Designing a nanobody against the protease Prp

The nanobody in this study was modelled over a stretch of β-sheet on the ribosomal processing cysteine protease Prp from Oscillospiraceae, reaching onto the adjoining loops and a nearby helix. Tyrosines and small nonpolar residues lie among acidic side chains on the sheet, one loop presents an arginine, and the helix offers both polar and nonpolar groups. All structures, and every gain, loss or lack of change described here, came from computation and were not measured.

Target sequence: MTNIKIYRDKNKNIVKAEFDGHALFSNENDIVCAALSAVSYLTANGIENVAKVNIGYETGDGYLYFVLPRDIDEDKRKKANVLLESMYLFLTDLQKQYSDCISISDLEV

Starting nanobody sequence: EVQLVESGGGLVQPGGSLRLSCAASGFELDLFITSWVRQAPGKGLEWVSYIGLYRGITNYADSVKGRFTISRDNSKNTLYLQMNSLRAEDTASYYCARSVGLNPGNVVWGQGTLVTVSS

Predicted structure:
């Protein structure tokens, strides 16, 4: 089971994401692990290198985490939001296909 | 501008202790992976420790595990390295470093602080 926490600010901007669970780094379901790793890296890489927003990104044993800076100018925030909301839609679709493997929580910061 | 400034180095006897500080400016420490790296005289760089983003998870090189403690004070935007039970082989210049997102070549370095462990 991978527990995904998506954190939004008061303006509903996604500012932080936590992926925590056994499936992220185990071979019990390689396709779920690969999909989560790919979409998270694609999103983080897009934010860093396309939106030009420095992003905190960390992976470890059983987890993946990223966080955006608090002070992002409006233009860069809009670009990052496109990438983040695209990620969110993918995650919800993936969760529907693998509902026994993925849990998504929406939280406020 | 982004800066990292180390302090707290000095001369200490084997078995002694020192606490290094790394004052950060221009960015928030809790949004980046930050680490300590050392370079002994005439040697290459050796990673020492880092403190992560997720839940403040810490990691240590085997050579310092149990003797060194990394910590962070977000109110002071300062990274620390508490070094106990110092040995001669711990003699090095100690640098703090910040990773710039996903690009491994975009590390920001401090100027370093020298620690000499000698009787």
């Amino acid at each position: 089971m991978t527990n995904i926490k998506i954190y939004r600010d008061k303006n509903k901007n996604i500012v932080k994401a936590e992926f925590d669970g056994h499936a992220l780094f185990s071979n019990e379901n390689d396709i779920v692990c690969a999909a989560l790793s790919a979409v998270s890296y694609l999103t983080a890489n897009g934010i860093e290198n396309v939106a030009k927003v420095n992003i905190g990104y960390e992976t470890g044993d059983g987890y993946l985490y990223f966080v955006l800076p608090r002070d992002i100018d409006e233009d860069k925030r809009k670009k990052a939001n496109v990438l983040l909301e695209s990620m969110y839609l993918f995650l919800t679709d993936l969760q529907k296909q693998y509902s026994d493997c993925i849990s998504i929580s929406d939280l406020e910061v | 501008e982004v800066q990292l400034v180390e302090s707290g180095g000095g001369l200490v006897q084997p078995g002694g202790s020192l606490r290094l500080s790394c004052a950060a400016s221009g960015f928030e420490l809790d949004l980046f992976i930050t680490s300590w790296v050392r370079q002994a005289p005439g040697k290459g760089l050796e990673w020492v420790s880092y403190i992560g983003l997720y839940r403040g998870i810490t990691n240590y090189a085997d050579s310092v595990k149990g003797r060194f403690t990394i910590s962070r004070d977000n109110s002071k935007n300062t990274l620390y390295l508490q070094m106990n039970s110092l040995r001669a082989e711990d003699t090095a210049s100690y640098y703090c470093a910040r990773s710039v997102g996903l690009n491994p070549g975009n590390v920001v370095w401090g100027q370093g602080t020298l620690v000499t462990v000698s009787s």

Residues are numbered sequentially along each chain, with no antibody numbering scheme. In the starting model, the binder's CDR1 lay against the target's loops and sheet, with E28 and D30 both paired with target R70. CDR2 covered the strands around target E58, Y63 and Y65, while CDR3 reached the helix. Each variant was built on the best design so far and compared with it.

1. The substitutions I33L/N103R were predicted to be tolerated, with little change in binding. In CDR1, leucine rested against target E58 as the similarly sized isoleucine had. In CDR3, the binder's N103 had hydrogen-bonded to target N49, whereas arginine only grazed that residue, so this bond appeared dispensable here. The starting design was retained.

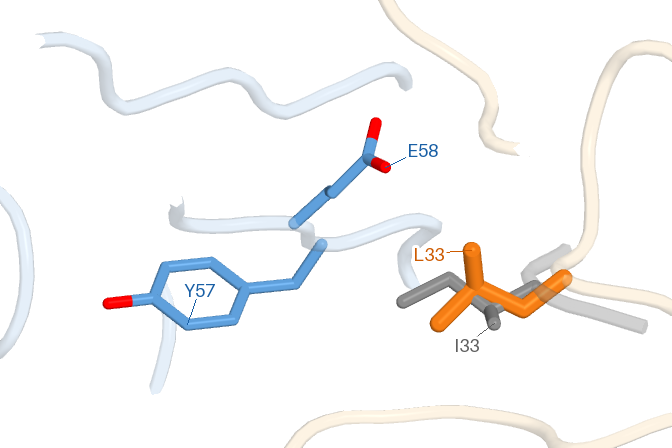
I33L beside target Y57 and E58, with the old side chain in gray, the new one in orange and target residues in blue. Only one of the repeated predictions is pictured each time, with dashes for its possible hydrogen bonds; the text goes by what most predictions agree on, which may be fewer bonds.

2. With L53R/L102S, computed binding went down sharply. The binder's L53, in CDR2, had lain against target G56, E58 and Y65, with a backbone hydrogen bond to E58. Its L102, in CDR3, had nestled among target Y41, A44, N45 and Y57. The variant could not be placed reliably, so its contacts were unknown. Making both leucines polar plausibly sacrificed nonpolar burial, though the loss could not be divided between them.

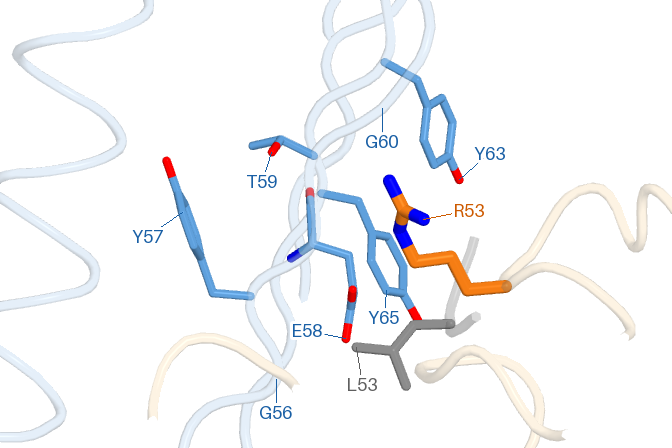
L53R with target G56, Y57, E58, T59, G60, Y63 and Y65.

3. L53T/I57W, both in CDR2, was predicted to be damaging. Threonine offered less nonpolar surface than the binder's L53 had laid on the sheet, and tryptophan added considerable bulk where its I57 had touched target Y63. Either could have spoiled the fit, but the model gave no trustworthy arrangement to inspect.

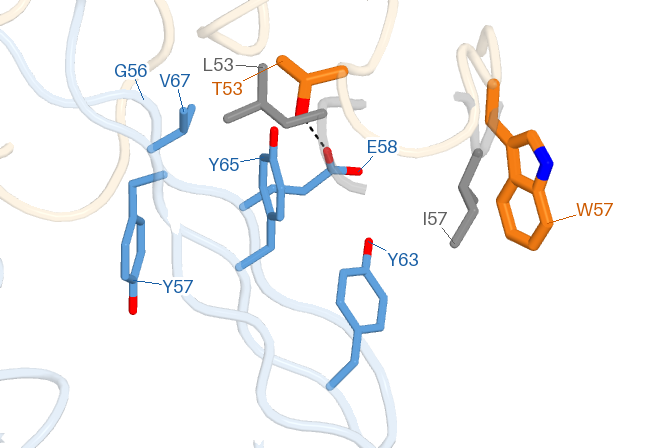
L53T/I57W with target G56, Y57, E58, Y63, Y65 and V67.

4. Computed binding also went down for G52R/L53H. The binder's G52 had made only glancing contact with target E58, so arginine introduced a long, charged side chain where there had been none. Next door, histidine replaced the leucine lying on the sheet with a polar ring. The binding geometry was uncertain and neither substitution could be blamed individually, although every variant with a polar residue at binder position 53 had now fared poorly.

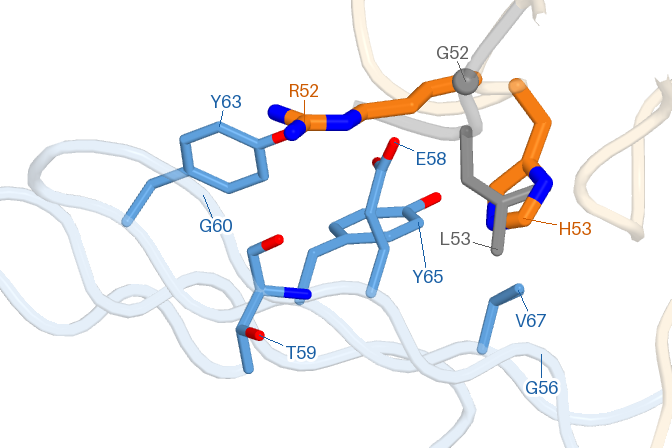
G52R/L53H laid onto the earlier design's pose, with target G56, E58, T59, G60, Y63, Y65 and V67.

5. The single substitution Y54H was predicted to be damaging. This CDR2 tyrosine had leaned against target E18, Y63 and Y65, hydrogen-bonded to D20, and made a backbone hydrogen bond to E58. No dependable placement emerged with histidine. Because nothing else changed, the loss belonged to this position, and a reasonable inference was that the smaller, more polar ring could not cover the target's tyrosines as well.

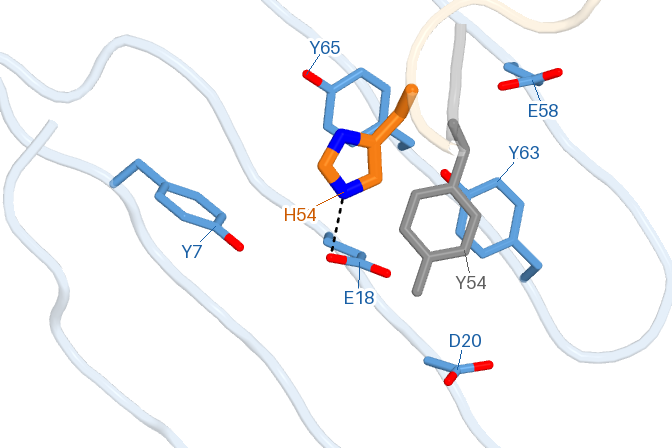
Y54H with target Y7, E18, D20, E58, Y63 and Y65.

6. L102M left computed binding essentially unchanged. Methionine preserved the CDR3 leucine's contacts with target Y41, A44, N45 and Y57, and also reached E48. The site beside the helix apparently accepted another nonpolar side chain of similar volume, but the extra reach brought no clear benefit. The starting design remained the best so far.

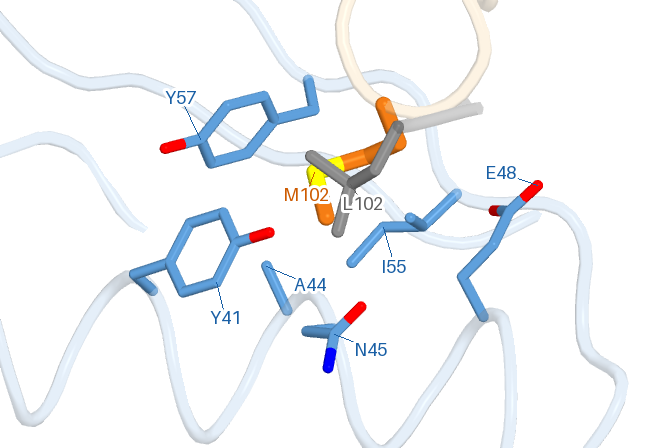
L102M with target Y41, A44, N45, E48, I55 and Y57.

7. For E28W/G52R, computed binding went up. In CDR1, tryptophan gave up the glutamate's salt bridge to target R70, but lay against R70 and D71 and hydrogen-bonded to D71. In CDR2, arginine formed a salt bridge with target E58 and both touched and hydrogen-bonded to Y63, contacts that glycine could not supply.

Elsewhere, the binder's L31 reached target G56, its L53 reached V67, and its framework residue N74 gained a backbone hydrogen bond to R70. Contacts from binder F32 to target N54 and from binder I57 to target Y63 disappeared. Neither substitution could take sole credit, but arginine was evidently acceptable at position 52, casting more suspicion on L53H in variant 4. This became the best design so far.

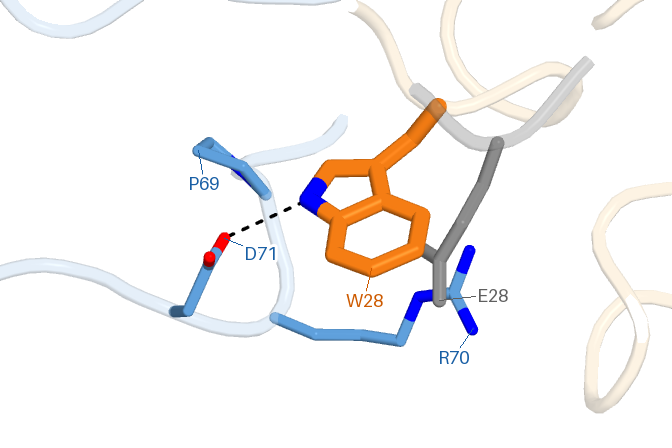
E28W with target P69, R70 and D71.

8. D30E/L53I was predicted to be advantageous. The longer glutamate in CDR1 kept the salt bridge to target R70. Isoleucine in CDR2 maintained the contacts with target G56, E58 and Y65 and the backbone hydrogen bond to E58, while losing leucine's contacts with Y57 and V67. The binder's W28 now touched target P69 and its L31 touched N54, but its Y54 no longer hydrogen-bonded to D20. These conservative changes may have let CDR1 settle more closely, although the contacts did not single out a cause. Both were carried forward.

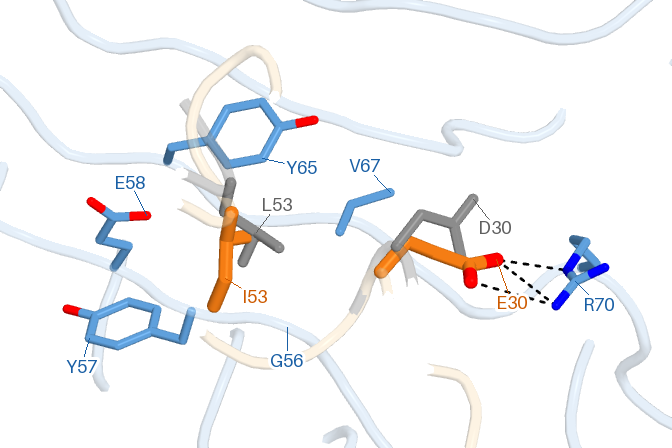
D30E/L53I with target G56, Y57, E58, Y65, V67 and R70.

9. I53L/N103D was predicted to be severely damaging. Restoring leucine recovered its contact with target Y57, and the hydrogen bond from binder Y54 to target D20 returned. In CDR3, however, aspartate lost the bond to target N49 and found no lasting partner, while the neighboring L102 lost touch with target N45. Since leucine had served in earlier designs, aspartate was the likelier culprit, perhaps repelled by target E48. The paired change left that unproven.

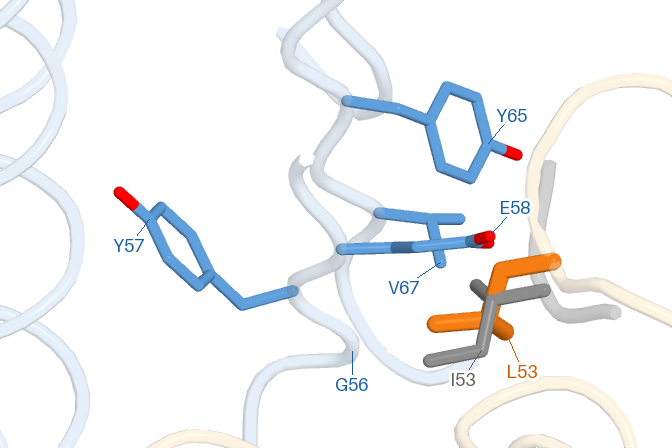
I53L with target G56, Y57, E58, Y65 and V67.

10. Computed binding went down steeply with L31F/Y54H. The binder's L31, in CDR1, had fitted among target N54, G56, V67 and P69, where a rigid phenyl ring may have been too large. The variant's position on the target was unresolved. Y54H had already been damaging alone, so this result said little about phenylalanine itself.

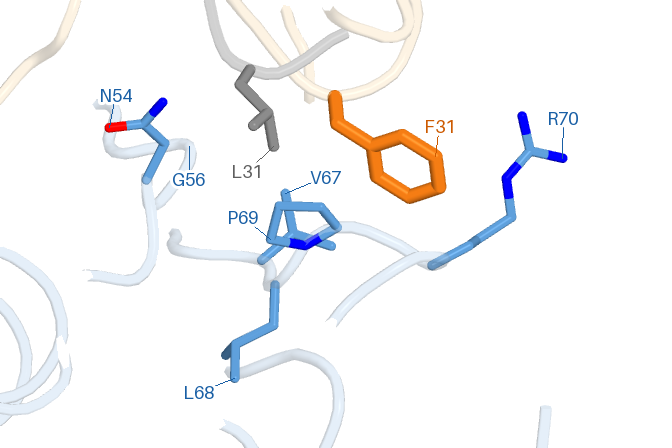
L31F with target N54, G56, V67, L68, P69 and R70.

11. F32Y was predicted to be advantageous. The CDR1 phenylalanine had no persistent contact with the target in the best design so far, whereas tyrosine hydrogen-bonded to target N54. The side chains differ only by a hydroxyl, so the gain could be assigned to this substitution and most simply explained by the added polar group reaching a partner. Y32 was carried forward.

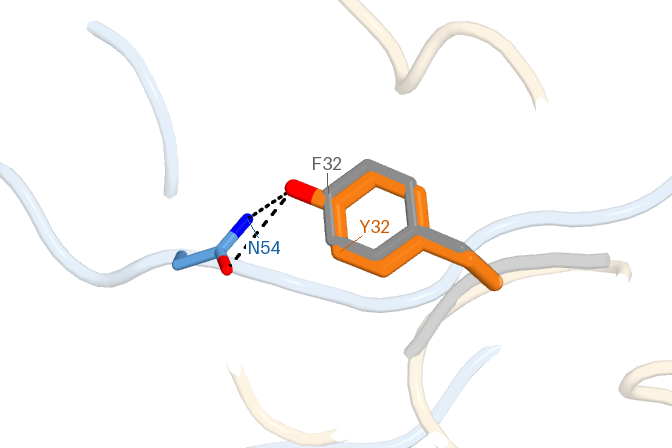
F32Y beside target N54.

12. With I57T/N103R, computed binding went down. Neither isoleucine nor threonine at binder position 57, in CDR2, touched the target consistently. Arginine in CDR3 kept the hydrogen bond to target N49 and also rested against that residue. The contacts did not account for the decline, and the variant was set aside.

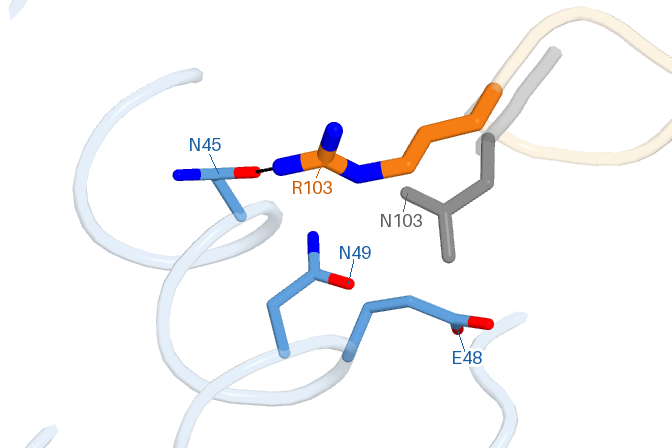
N103R with target N45, E48 and N49.

13. T34M/N103R was predicted to be tolerated, with no clear gain. Binder position 34, in CDR1, stayed clear of the target with either side chain. Arginine turned from target N49 to lie against E48, forming a salt bridge and a hydrogen bond to its backbone. The binder's Y32 gained contact with target N54, while its L102 lost contact with Y41. N103R had now appeared in two neutral variants, hinting that I57T caused the preceding decline, perhaps through the shape of CDR2. The best design so far was unchanged.

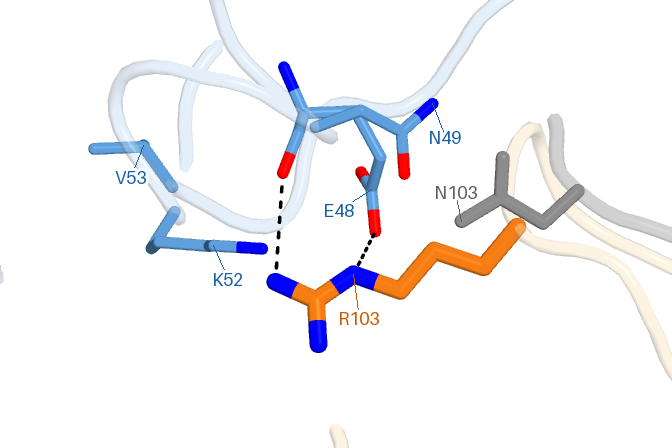
N103R with target E48, N49, K52 and V53.

14. Y32F/Y54P was predicted to be highly damaging. The first substitution removed the hydroxyl that had bonded to target N54, undoing an established gain. The second removed the ring that had covered target E18, Y63 and Y65. Proline also lacks an amide hydrogen and restricts the backbone, which could have disturbed the bond to target E58. With no credible model of the complex, these remained inferences.

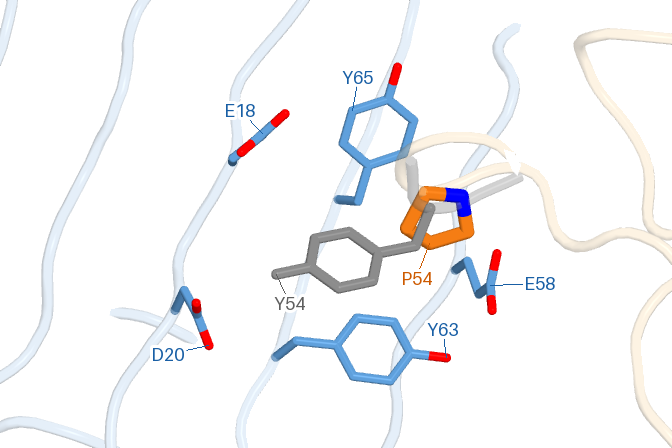
Y54P laid onto the earlier design's pose, with target E18, D20, E58, Y63 and Y65.

15. Y54K/N103H sent computed binding far down. Lysine retained the backbone bond to target E58 and contacts with Y63 and Y65, and it gained a salt bridge to D20 while losing contact with E18. Histidine in CDR3 kept the bond to target N49 and touched E48. These contacts did not explain so large a loss, though a flexible chain may have been a poor replacement for a flat ring.

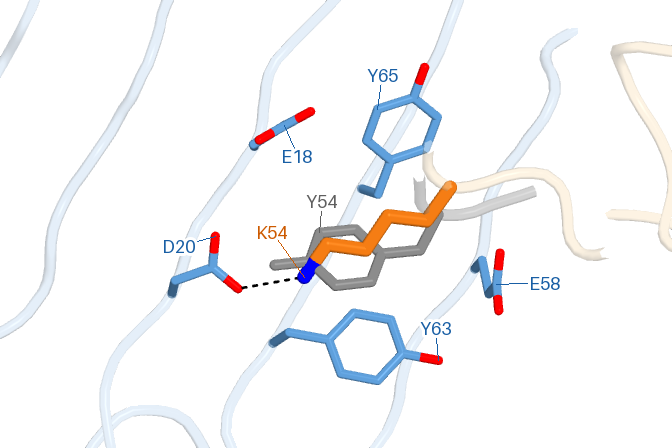
Y54K with target E18, D20, E58, Y63 and Y65.

16. I53V/Y54R was predicted to be damaging. Valine touched the same target residues as isoleucine, with less nonpolar bulk. Arginine formed salt bridges to target E18 and D20 and kept the contacts with Y63 and Y65 and the backbone bond to E58. Although valine may have contributed, pairing charges again failed to help, possibly because exposed salt bridges scarcely repay the cost of displacing water.

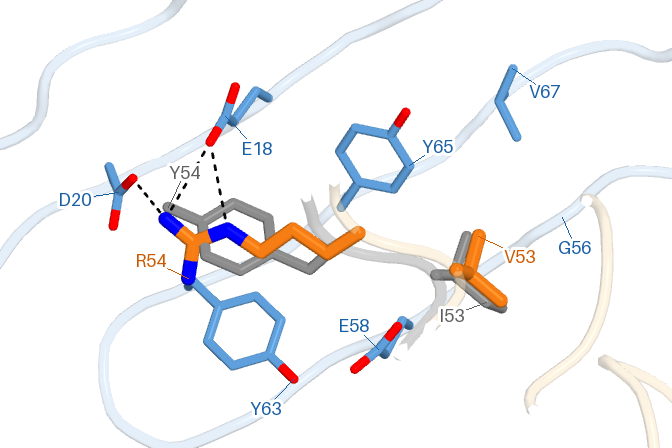
I53V/Y54R with target E18, D20, G56, E58, Y63, Y65 and V67.

17. For Y32I/Y54W, computed binding went down heavily. Isoleucine could not reproduce the binder's Y32 hydrogen bond to target N54. Tryptophan kept an aromatic group at binder position 54, but its larger shape may not have suited the space beside target Y63 and Y65. The complex could not be modelled with assurance, and the two effects were inseparable.

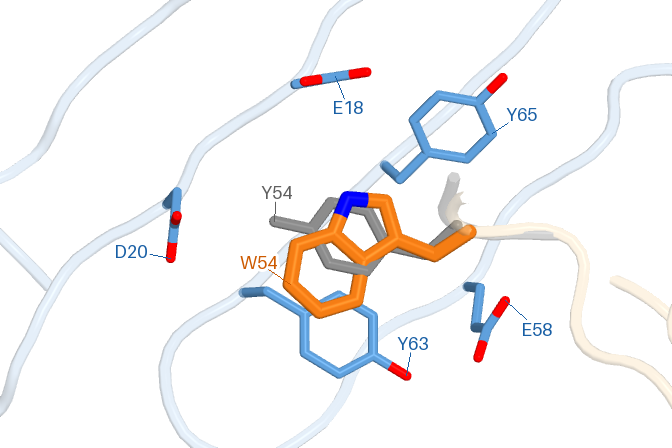
Y54W with target E18, D20, E58, Y63 and Y65.

The overall best was variant 11, carrying E28W/D30E/F32Y/G52R/L53I. Its computed binding was far better than that of the starting design, and its modelled interface was of moderate confidence.

Final nanobody sequence: EVQLVESGGGLVQPGGSLRLSCAASGFWLELYITSWVRQAPGKGLEWVSYIRIYRGITNYADSVKGRFTISRDNSKNTLYLQMNSLRAEDTASYYCARSVGLNPGNVVWGQGTLVTVSS

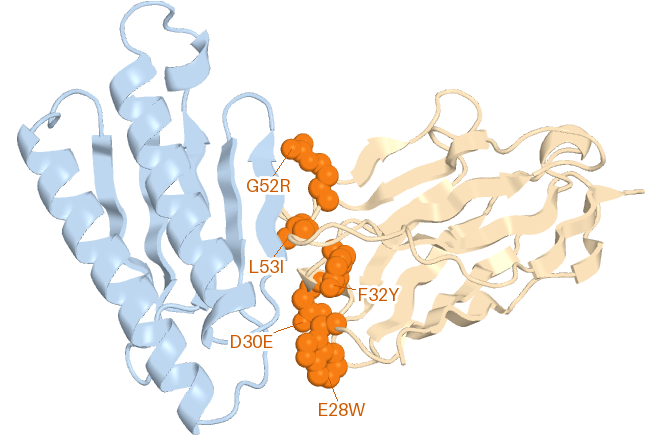
The final complex, with the target in pale blue, the binder in pale orange and side chains that differ from the start as orange spheres.

On the target's sheet, the predictions favored a binder with arginine at 52 to engage target E58 and Y63, an aliphatic residue such as isoleucine at 53, and tyrosine at 54 against target E18, Y63 and Y65. Binder I33 also touched target E58, and binder R55 paired with target E18 despite lying near the like-charged K5. Along the target's loops, the favored binder residues were tryptophan at 28 and glutamate at 30 around target R70, leucine at 31, and tyrosine at 32 to reach target N54. At the helix, binder position 102 suited leucine or methionine, and 103 accepted asparagine or arginine.

The predictions argued against polar residues at binder position 53, any of the tested replacements for its Y54, and loss of its Y32 hydroxyl. More tentatively, they disfavored serine at 102, aspartate at 103 and changes to I57. Much of this evidence came from paired substitutions, but overall it favored preserving well-fitted nonpolar and aromatic side chains and adding polar contacts around them.